# Designing a minibinder for a Rieske domain

The target is a Rieske domain-containing protein, from a family known for carrying an iron-sulfur cluster.

Target sequence, possibly one domain of the protein: MSEFKKALAKSELELGKGKVVEMDGNQIAVFNVDGQFCAVDNTCPHRGGPLGEGELSGKTVTCPLHGWEFDVCSGAYMHDPNEKLKIYEVKTEGEDVLVSI

Starting design, a 94-residue helical minibinder: SRRREREREKRRLLREAYELRREYERYLRIYRELGSEENAGRVERQLRVIDTQIERILNEIEDLDEIVDDLRDLVDAMRDIIEWHERKVRELRQ

The predicted pose of the binder on its target:
Amino acid sequence: MSEFKKALAKSELELGKGKVVEMDGNQIAVFNVDGQFCAVDNTCPHRGGPLGEGELSGKTVTCPLHGWEFDVCSGAYMHDPNEKLKIYEVKTEGEDVLVSI
Amino acid sequence: SRRREREREKRRLLREAYELRREYERYLRIYRELGSEENAGRVERQLRVIDTQIERILNEIEDLDEIVDDLRDLVDAMRDIIEWHERKVRELRQ
């Protein structure tokens, strides 16, 4: 059974921005993609760059360490189809953004 | 000496990083000529990452071994991304 826990309030995350949250020992990058909230593992699979600190353009985040790009909603790795990010289910309830670990 | 060798390695890697950076600028011009705003924007974002990382490595890290290691990682990533751009440009020209 999935457990949804509050990651942050909607007001904490502007449109087109990402934020790193820690939940149950996991670092999770949460993004506000034009009002849709998406969440992925914060750790870039190349060298561990913090994806939640990367520049977001549409659904695509650019890792701040080396510039690799990922779709933050599907987990797709734009440059290597054999790599995927772990994604987390997200929903909103009132002002809360909830993530399922 | 070992320190002198690492200083030479640092200089070599930094020179290569700037050579590769010129390749990114070349792809930016190509995408603009092809009218690919999406890929031009991608290169611009990647250039911002590269410039930020070079600045951080040279100005915020004191340990010479760490500087060399981070520069090598950056150069390796830059080469991989350039290979992707080469393939993308071939694709767009078809």

The target site combines strand residues, including Glu55, Ser57, Thr62, Gly67, Trp68 and Glu69, with the loop residues His46, Arg47, Pro64, Leu65, His66, Met78 and His79.

All structures and binding outcomes here are computed, not measured. Each variant makes one or more swaps in the template, the best binder so far.

## 1. I50F and D80E

Binder Ile50, on helix 2, has no stable target contact, while Asp80, on helix 3, rests against target Trp68. With I50F and D80E, the binder is predicted to bind more tightly and becomes the template. Phe50 grazes target His66, and Glu80 grazes target His46 and Trp68. Longer reach may help at either position.

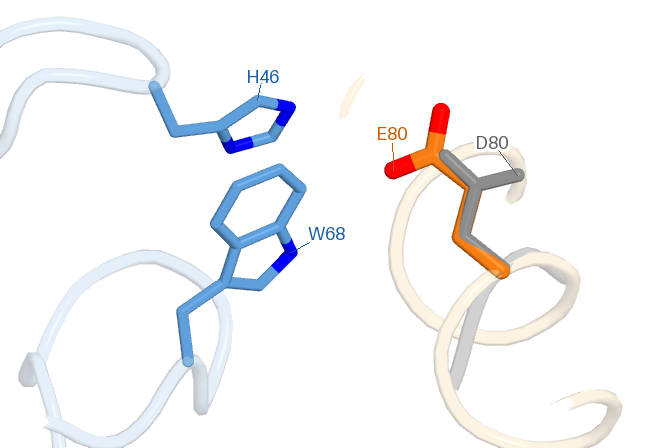
D80E, with the old side chain gray, the new one orange, and target His46 and Trp68 blue. The close-ups each come from a single predicted structure, whose polar contacts are dashed; the discussion ignores those that don't recur across predictions.

## 2. Y27L

Binder Tyr27, on helix 1, makes no lasting contact with the target. The modelled effect of Y27L is a probable gain in affinity, and the swap is kept. Leu27 also stays off the target, but binder Gln46 now meets target Gly67 and hydrogen-bonds to its backbone. The benefit seems indirect, perhaps through altered helix packing.

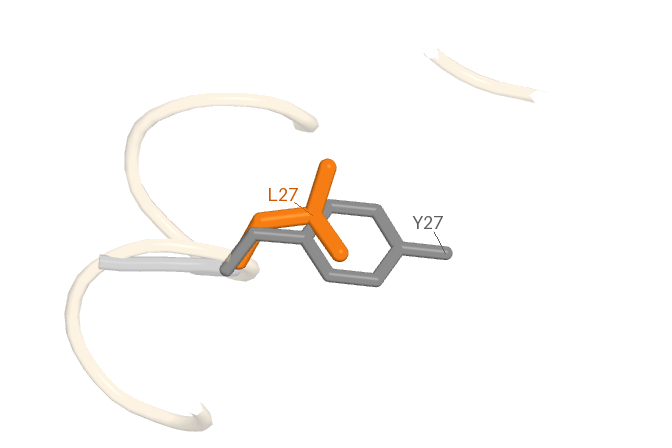
Y27L, with no target residue near enough to draw.

## 3. D73Y and E80N

On helix 3, binder Asp73 forms a salt bridge with target Arg47, and binder Glu80 lies against target Trp68. This variant is predicted to engage the target far less strongly than the template and is dropped. Tyr73 and Asn80 touch the same partners, but the salt bridge is gone. Removing negative charge near the arginine is a plausible cause.

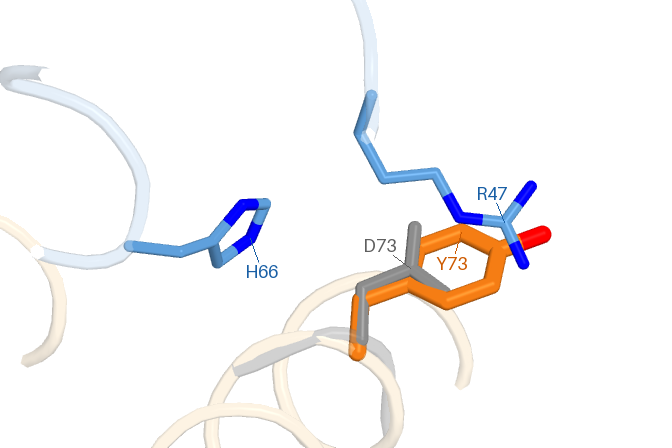
D73Y beside target Arg47 and His66.

## 4. F50L, D73N, I81A and W84K

Binder Phe50 grazes target His66, and binder Asp73 pairs with target Arg47. Further along helix 3, Ile81 covers target Gly67 and Trp68, while Trp84 contacts target His79 and hydrogen-bonds to the Met78 backbone. Predicted binding is much looser, so the template stays. The variant cannot be placed reliably, leaving its contacts unknown. Losing both charge and hydrophobic bulk may be responsible.

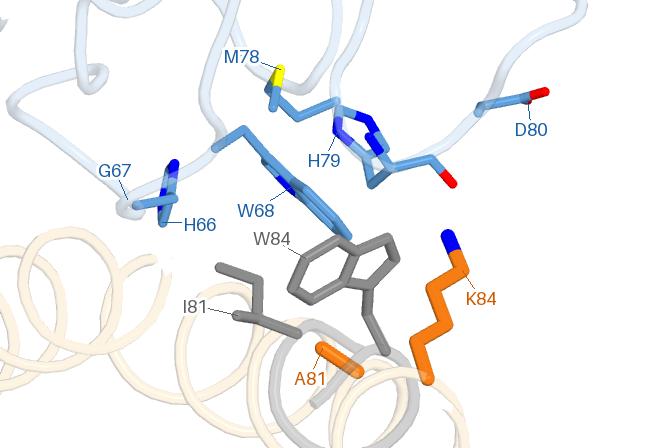
I81A and W84K overlaid on the earlier pose, near target Gly67, Trp68, Met78 and His79.

## 5. Q53T and A77S

Binder Gln53 hydrogen-bonds to the backbone of target Pro64 and leans on Leu65; binder Ala77 sits against target His66. The prediction is a probable loss in affinity, and neither swap is kept. Thr53 bonds to the target backbone at Pro64 and Leu65, and Ser77 to target Trp68 and the His66 backbone. However, binder Gln46 loses target Gly67, and binder Ile81 loses target Trp68. These losses may outweigh the new hydrogen bonds.

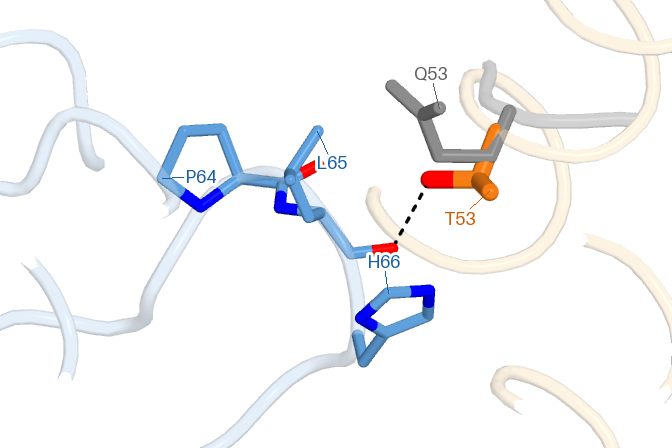
Q53T beside target Pro64, Leu65 and His66.

## 6. R45N, A77T and I81Y

Binder Arg45, on helix 2, lies across target Glu55 and Ser57 and forms a salt bridge with Glu69. Binder Ala77 and Ile81 cover the target from His66 to Trp68. Modelled engagement is far weaker than the template's, and the variant is set aside. Asn45 touches target Glu55 and Thr62 without a salt bridge, Thr77 bonds to target Trp68, and Tyr81 reaches target Glu69 and His79. Contacts shift elsewhere too, suggesting that the binder settles into a less favorable position.

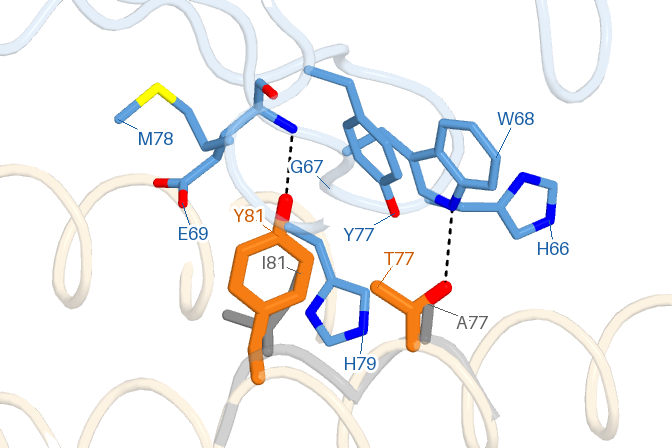
I81Y and A77T near target His66, Trp68, Glu69 and His79, with the old binder overlaid on the new pose.

## 7. R48Y and Q53R

Binder Arg48 forms a salt bridge with target Glu55, and binder Gln53 bonds to the target's Pro64 backbone. With these swaps, binding is expected to be much looser, so both are discarded. Tyr48 has no stable partner, and Arg53 only rests on target Leu65. Losing the charge pair, the backbone bond or both probably explains the drop.

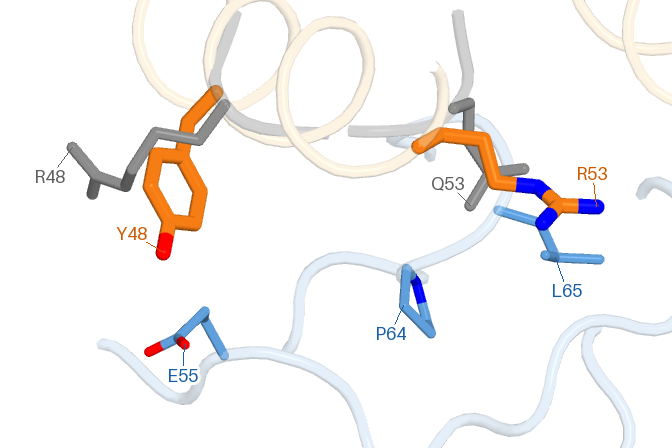
Q53R and R48Y with target Glu55, Pro64 and Leu65.

## 8. L34F, Q53N, E55R and A77G

The binder's Leu34 and Glu55 lack stable target contacts; its Gln53 meets target Pro64 and Leu65, and its Ala77 meets target His66. The computed result is a likely gain in affinity, and all four swaps carry forward. Asn53 hydrogen-bonds to the target backbone at Pro64 and Leu65, Gly77 only skims target His66, and Phe34 and Arg55 stay off the interface. Binder Asp73 gains a hydrogen bond to target His66, and binder Trp84 reaches target Trp68. Shorter side chains may let the loop sit closer, though no swap is tested alone.

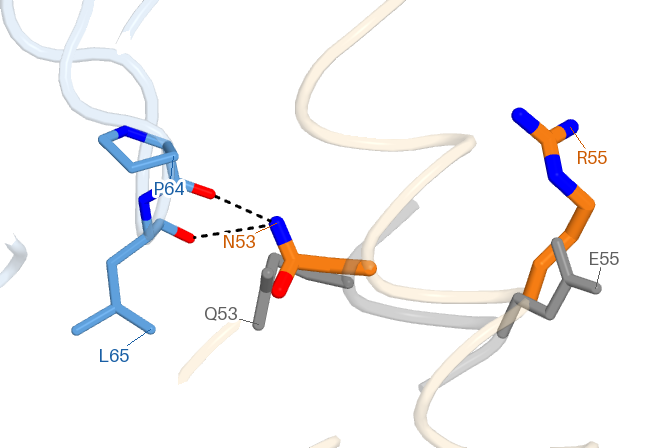
Q53N and E55R with target Pro64 and Leu65.

## 9. Y18R, Y24M and R26E

Binder Tyr18, Tyr24 and Arg26 lie on helix 1, without lasting target contacts. This variant is predicted to engage more strongly than the template and replaces it. The new residues also stay off the target. Binder Asn53 loses its bond to target Leu65, and binder Asp73 and Ile81 lose packing against target His66 and Gly67, respectively. These contact changes do not explain the gain.

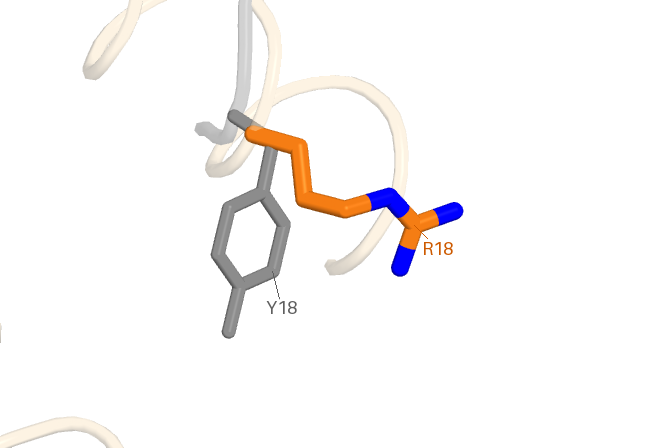
Y18R, with no target residue within drawing range.

## 10. R45L and I81M

Binder Arg45 spans target Glu55 and Ser57 and pairs with Glu69; binder Ile81 rests on target Trp68. The swapped binder is modelled to bind far more loosely and is not retained. Leu45 touches target Glu55 and Thr62, and Met81 covers target Gly67 and Trp68. Position 45 loses its salt bridge, as does binder Glu80 with target Arg47. Added packing apparently cannot make up for these charge pairs.

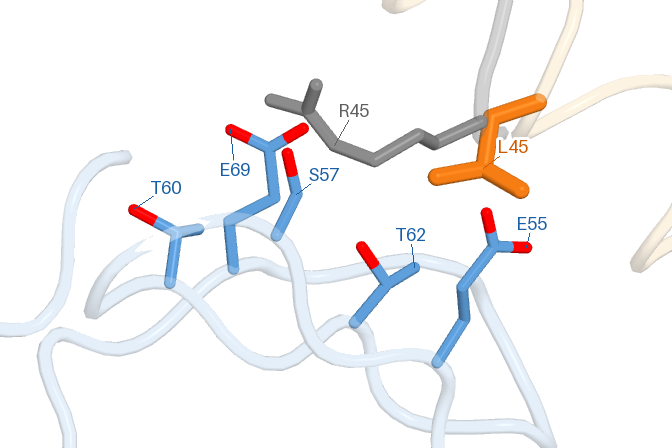
R45L among target Glu55, Ser57, Thr62 and Glu69.

## 11. L27Y, G77S and W84F

In the binder, Leu27 is off the interface, Gly77 skims target His66, and Trp84 lies on target Trp68 and Met78. The prediction points to a large loss in affinity, leaving the template unchanged. Tyr27 finds no partner, Ser77 bonds to the target's His66 backbone, and Phe84 touches target Met78 and His79 but not Trp68. Binder Glu80 also loses its salt bridge with target Arg47. Either loss could contribute, as could undoing Y27L.

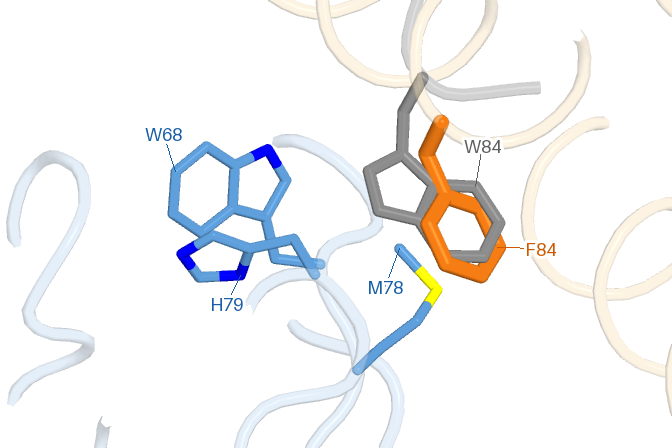
W84F beside target Trp68, Met78 and His79.

## 12. V49F

Binder Val49, on helix 2, nestles against target Pro64, His66 and Gly67. The V49F variant is expected to engage far less strongly and is dropped. Phe49 additionally reaches target Thr62 and Leu65, but binder Asn53 loses its bond to target Pro64, and binder Arg45 and Gln46 lose some packing. The ring probably crowds its neighbors out of place.

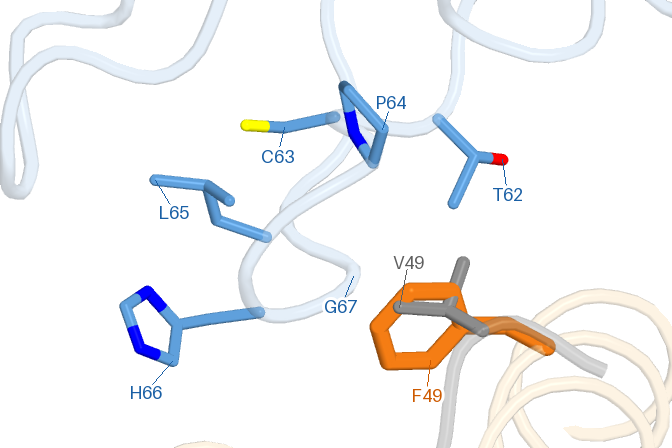
V49F against the target stretch from Thr62 to Gly67.

## 13. V49N

This swap puts a polar amide where binder Val49 meets target Pro64, His66 and Gly67. Predicted binding is looser, so valine stays. Asn49 retains only target Pro64. Together with V49F, this suggests that the spot suits a side chain that is both compact and nonpolar.

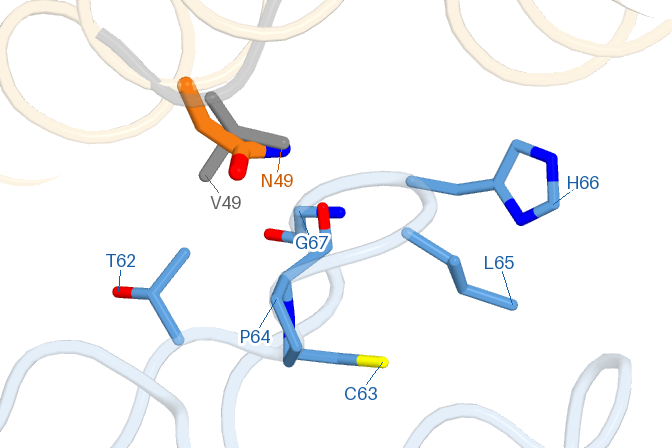
V49N against the target stretch from Thr62 to Gly67.

## 14. R42M, R45K, N53T and R87N

Binder Arg42 and Arg45 both pair with target Glu69. Binder Asn53 bonds to the target's Pro64 backbone, while binder Arg87 has no stable partner. A large loss in computed affinity is likely, and the template stands. No dependable binding position emerges. Disturbing both arginines at target Glu69 may matter, even though lysine keeps a positive charge.

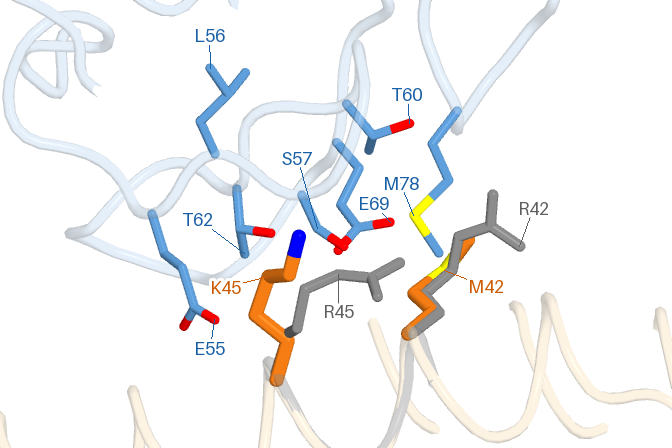
R45K and R42M overlaid on the earlier pose, near target Glu55, Ser57, Glu69 and Met78.

## 15. R42M, D73A and L74D

In the binder, Arg42 pairs with target Glu69 and touches Met78, Asp73 bonds to target Arg47 and His66, and Leu74 brushes target Leu65 and His66. The variant is modelled to engage much less strongly and is discarded. Met42 still touches target Glu69, the Ala73 backbone bonds to target His66, and Asp74 keeps leucine's light contacts. Salt bridges disappear at binder positions 42, 73 and 80, a likely source of the loss.

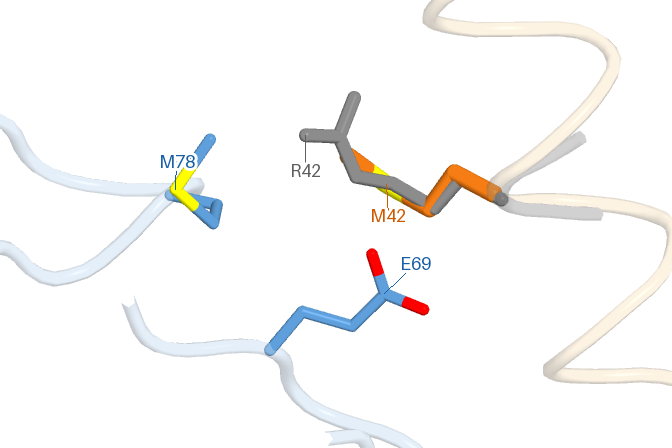
R42M beside target Glu69 and Met78.

## 16. W84N

Binder Trp84 lays its ring against target Trp68 and Met78. With W84N, the binder is predicted to hold the target more loosely, so tryptophan remains. Asn84 touches target His79 instead, and binder Ile81 loses target Trp68. The large ring seems to support the surrounding hydrophobic patch.

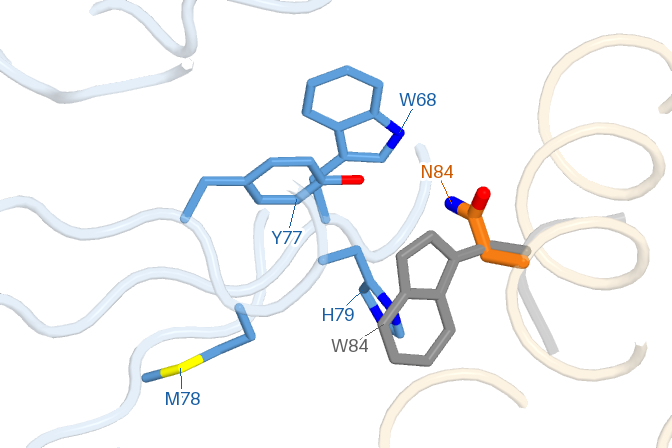
W84N near target Trp68, Met78 and His79.

## 17. R42N, R45Y, D73Q and I81F

Binder Arg42 and Arg45 pair with target Glu69, binder Asp73 pairs with target Arg47, and binder Ile81 contacts target Trp68. The modelled outcome is a probable steep fall in affinity, and no swap is carried forward. The variant's placement is too uncertain to assign contacts. Removing complementary charges from both helices is a plausible cause.

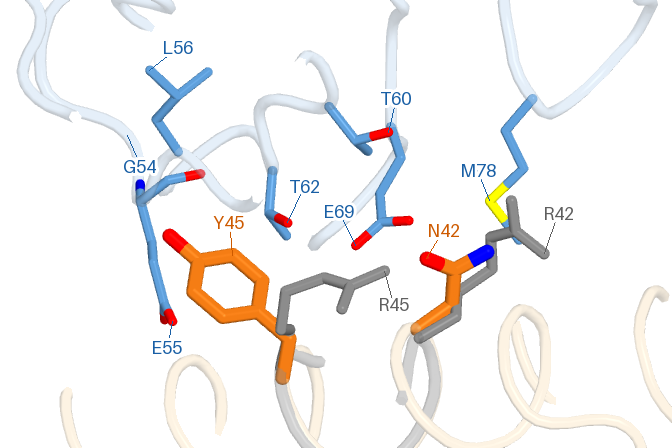
R45Y and R42N overlaid on the earlier pose, near target Glu55, Thr62, Glu69 and Met78.

## 18. D73Y, L74A, I81T and R87K

On binder helix 3, Asp73 bonds to target Arg47 and His66, Leu74 brushes target Leu65 and His66, Ile81 meets target Trp68, and Arg87 has no lasting partner. Predicted engagement is far weaker than the template's, so the variant is dropped. It has no reliable docking position. Lost charge at 73 and reduced hydrophobic surface at 74 and 81 may each contribute.

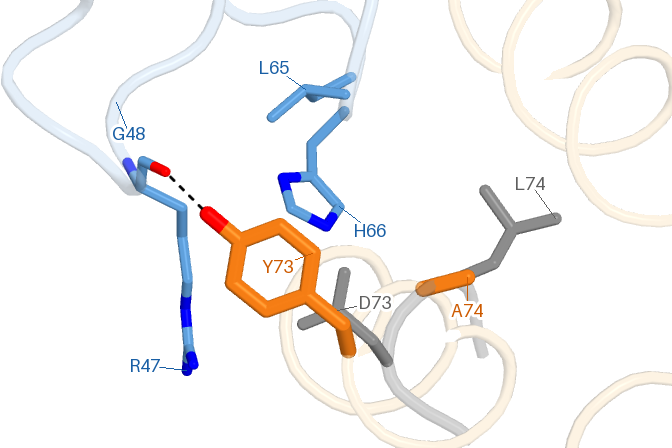
D73Y and L74A near target Arg47, Leu65 and His66.

## The resulting design

Variant 9 is the best overall, carrying Y18R, Y24M, R26E, Y27L, L34F, I50F, Q53N, E55R, A77G and D80E. It is predicted to bind far better than the starting design, and its interface is modelled with confidence.

Final sequence: SRRREREREKRRLLREARELRREMEELLRIYREFGSEENAGRVERQLRVFDTNIRRILNEIEDLDEIVDDLRDLVDGMREIIEWHERKVRELRQ

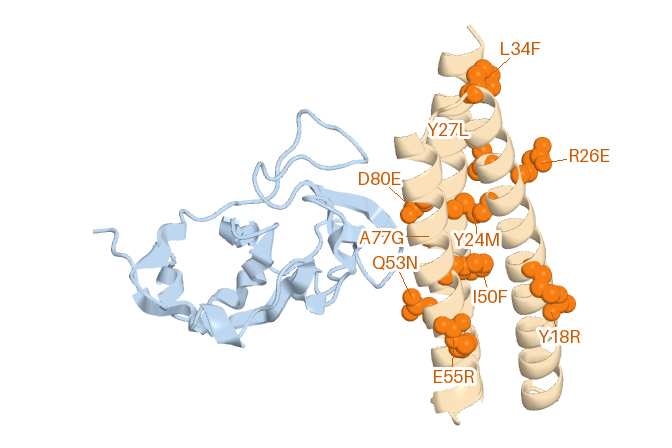
The final complex, with the target pale blue, the binder pale orange, and side chains that differ from the start as orange spheres.

## What this target wants from a binder

The predictions favor complementary charges on both contact helices. On helix 2, Arg42 and Arg45 pair with target Glu69, and Arg48 with target Glu55. On helix 3, Asp73 and Glu80 pair with target Arg47 and hydrogen-bond to target His66 and His46, respectively. Every variant removing any of these charges fares far worse, although each includes other swaps.

Around the target's Pro64 to Gly67 stretch, the favored binder has a compact, nonpolar Val49, with the amides of Gln46 and Asn53 bonding to the target backbone. Binder Ile81 and Trp84 supply hydrophobic cover for target Trp68. Single swaps support valine at 49 and tryptophan at 84, while the preference for a very small residue at 77 rests on combined swaps. Helix 1 also influences predicted affinity without stable contacts of its own.

The predictions argue against neutralizing the charged positions, placing a bulky or polar residue at 49, shrinking Trp84, or adding contacts that displace existing ones.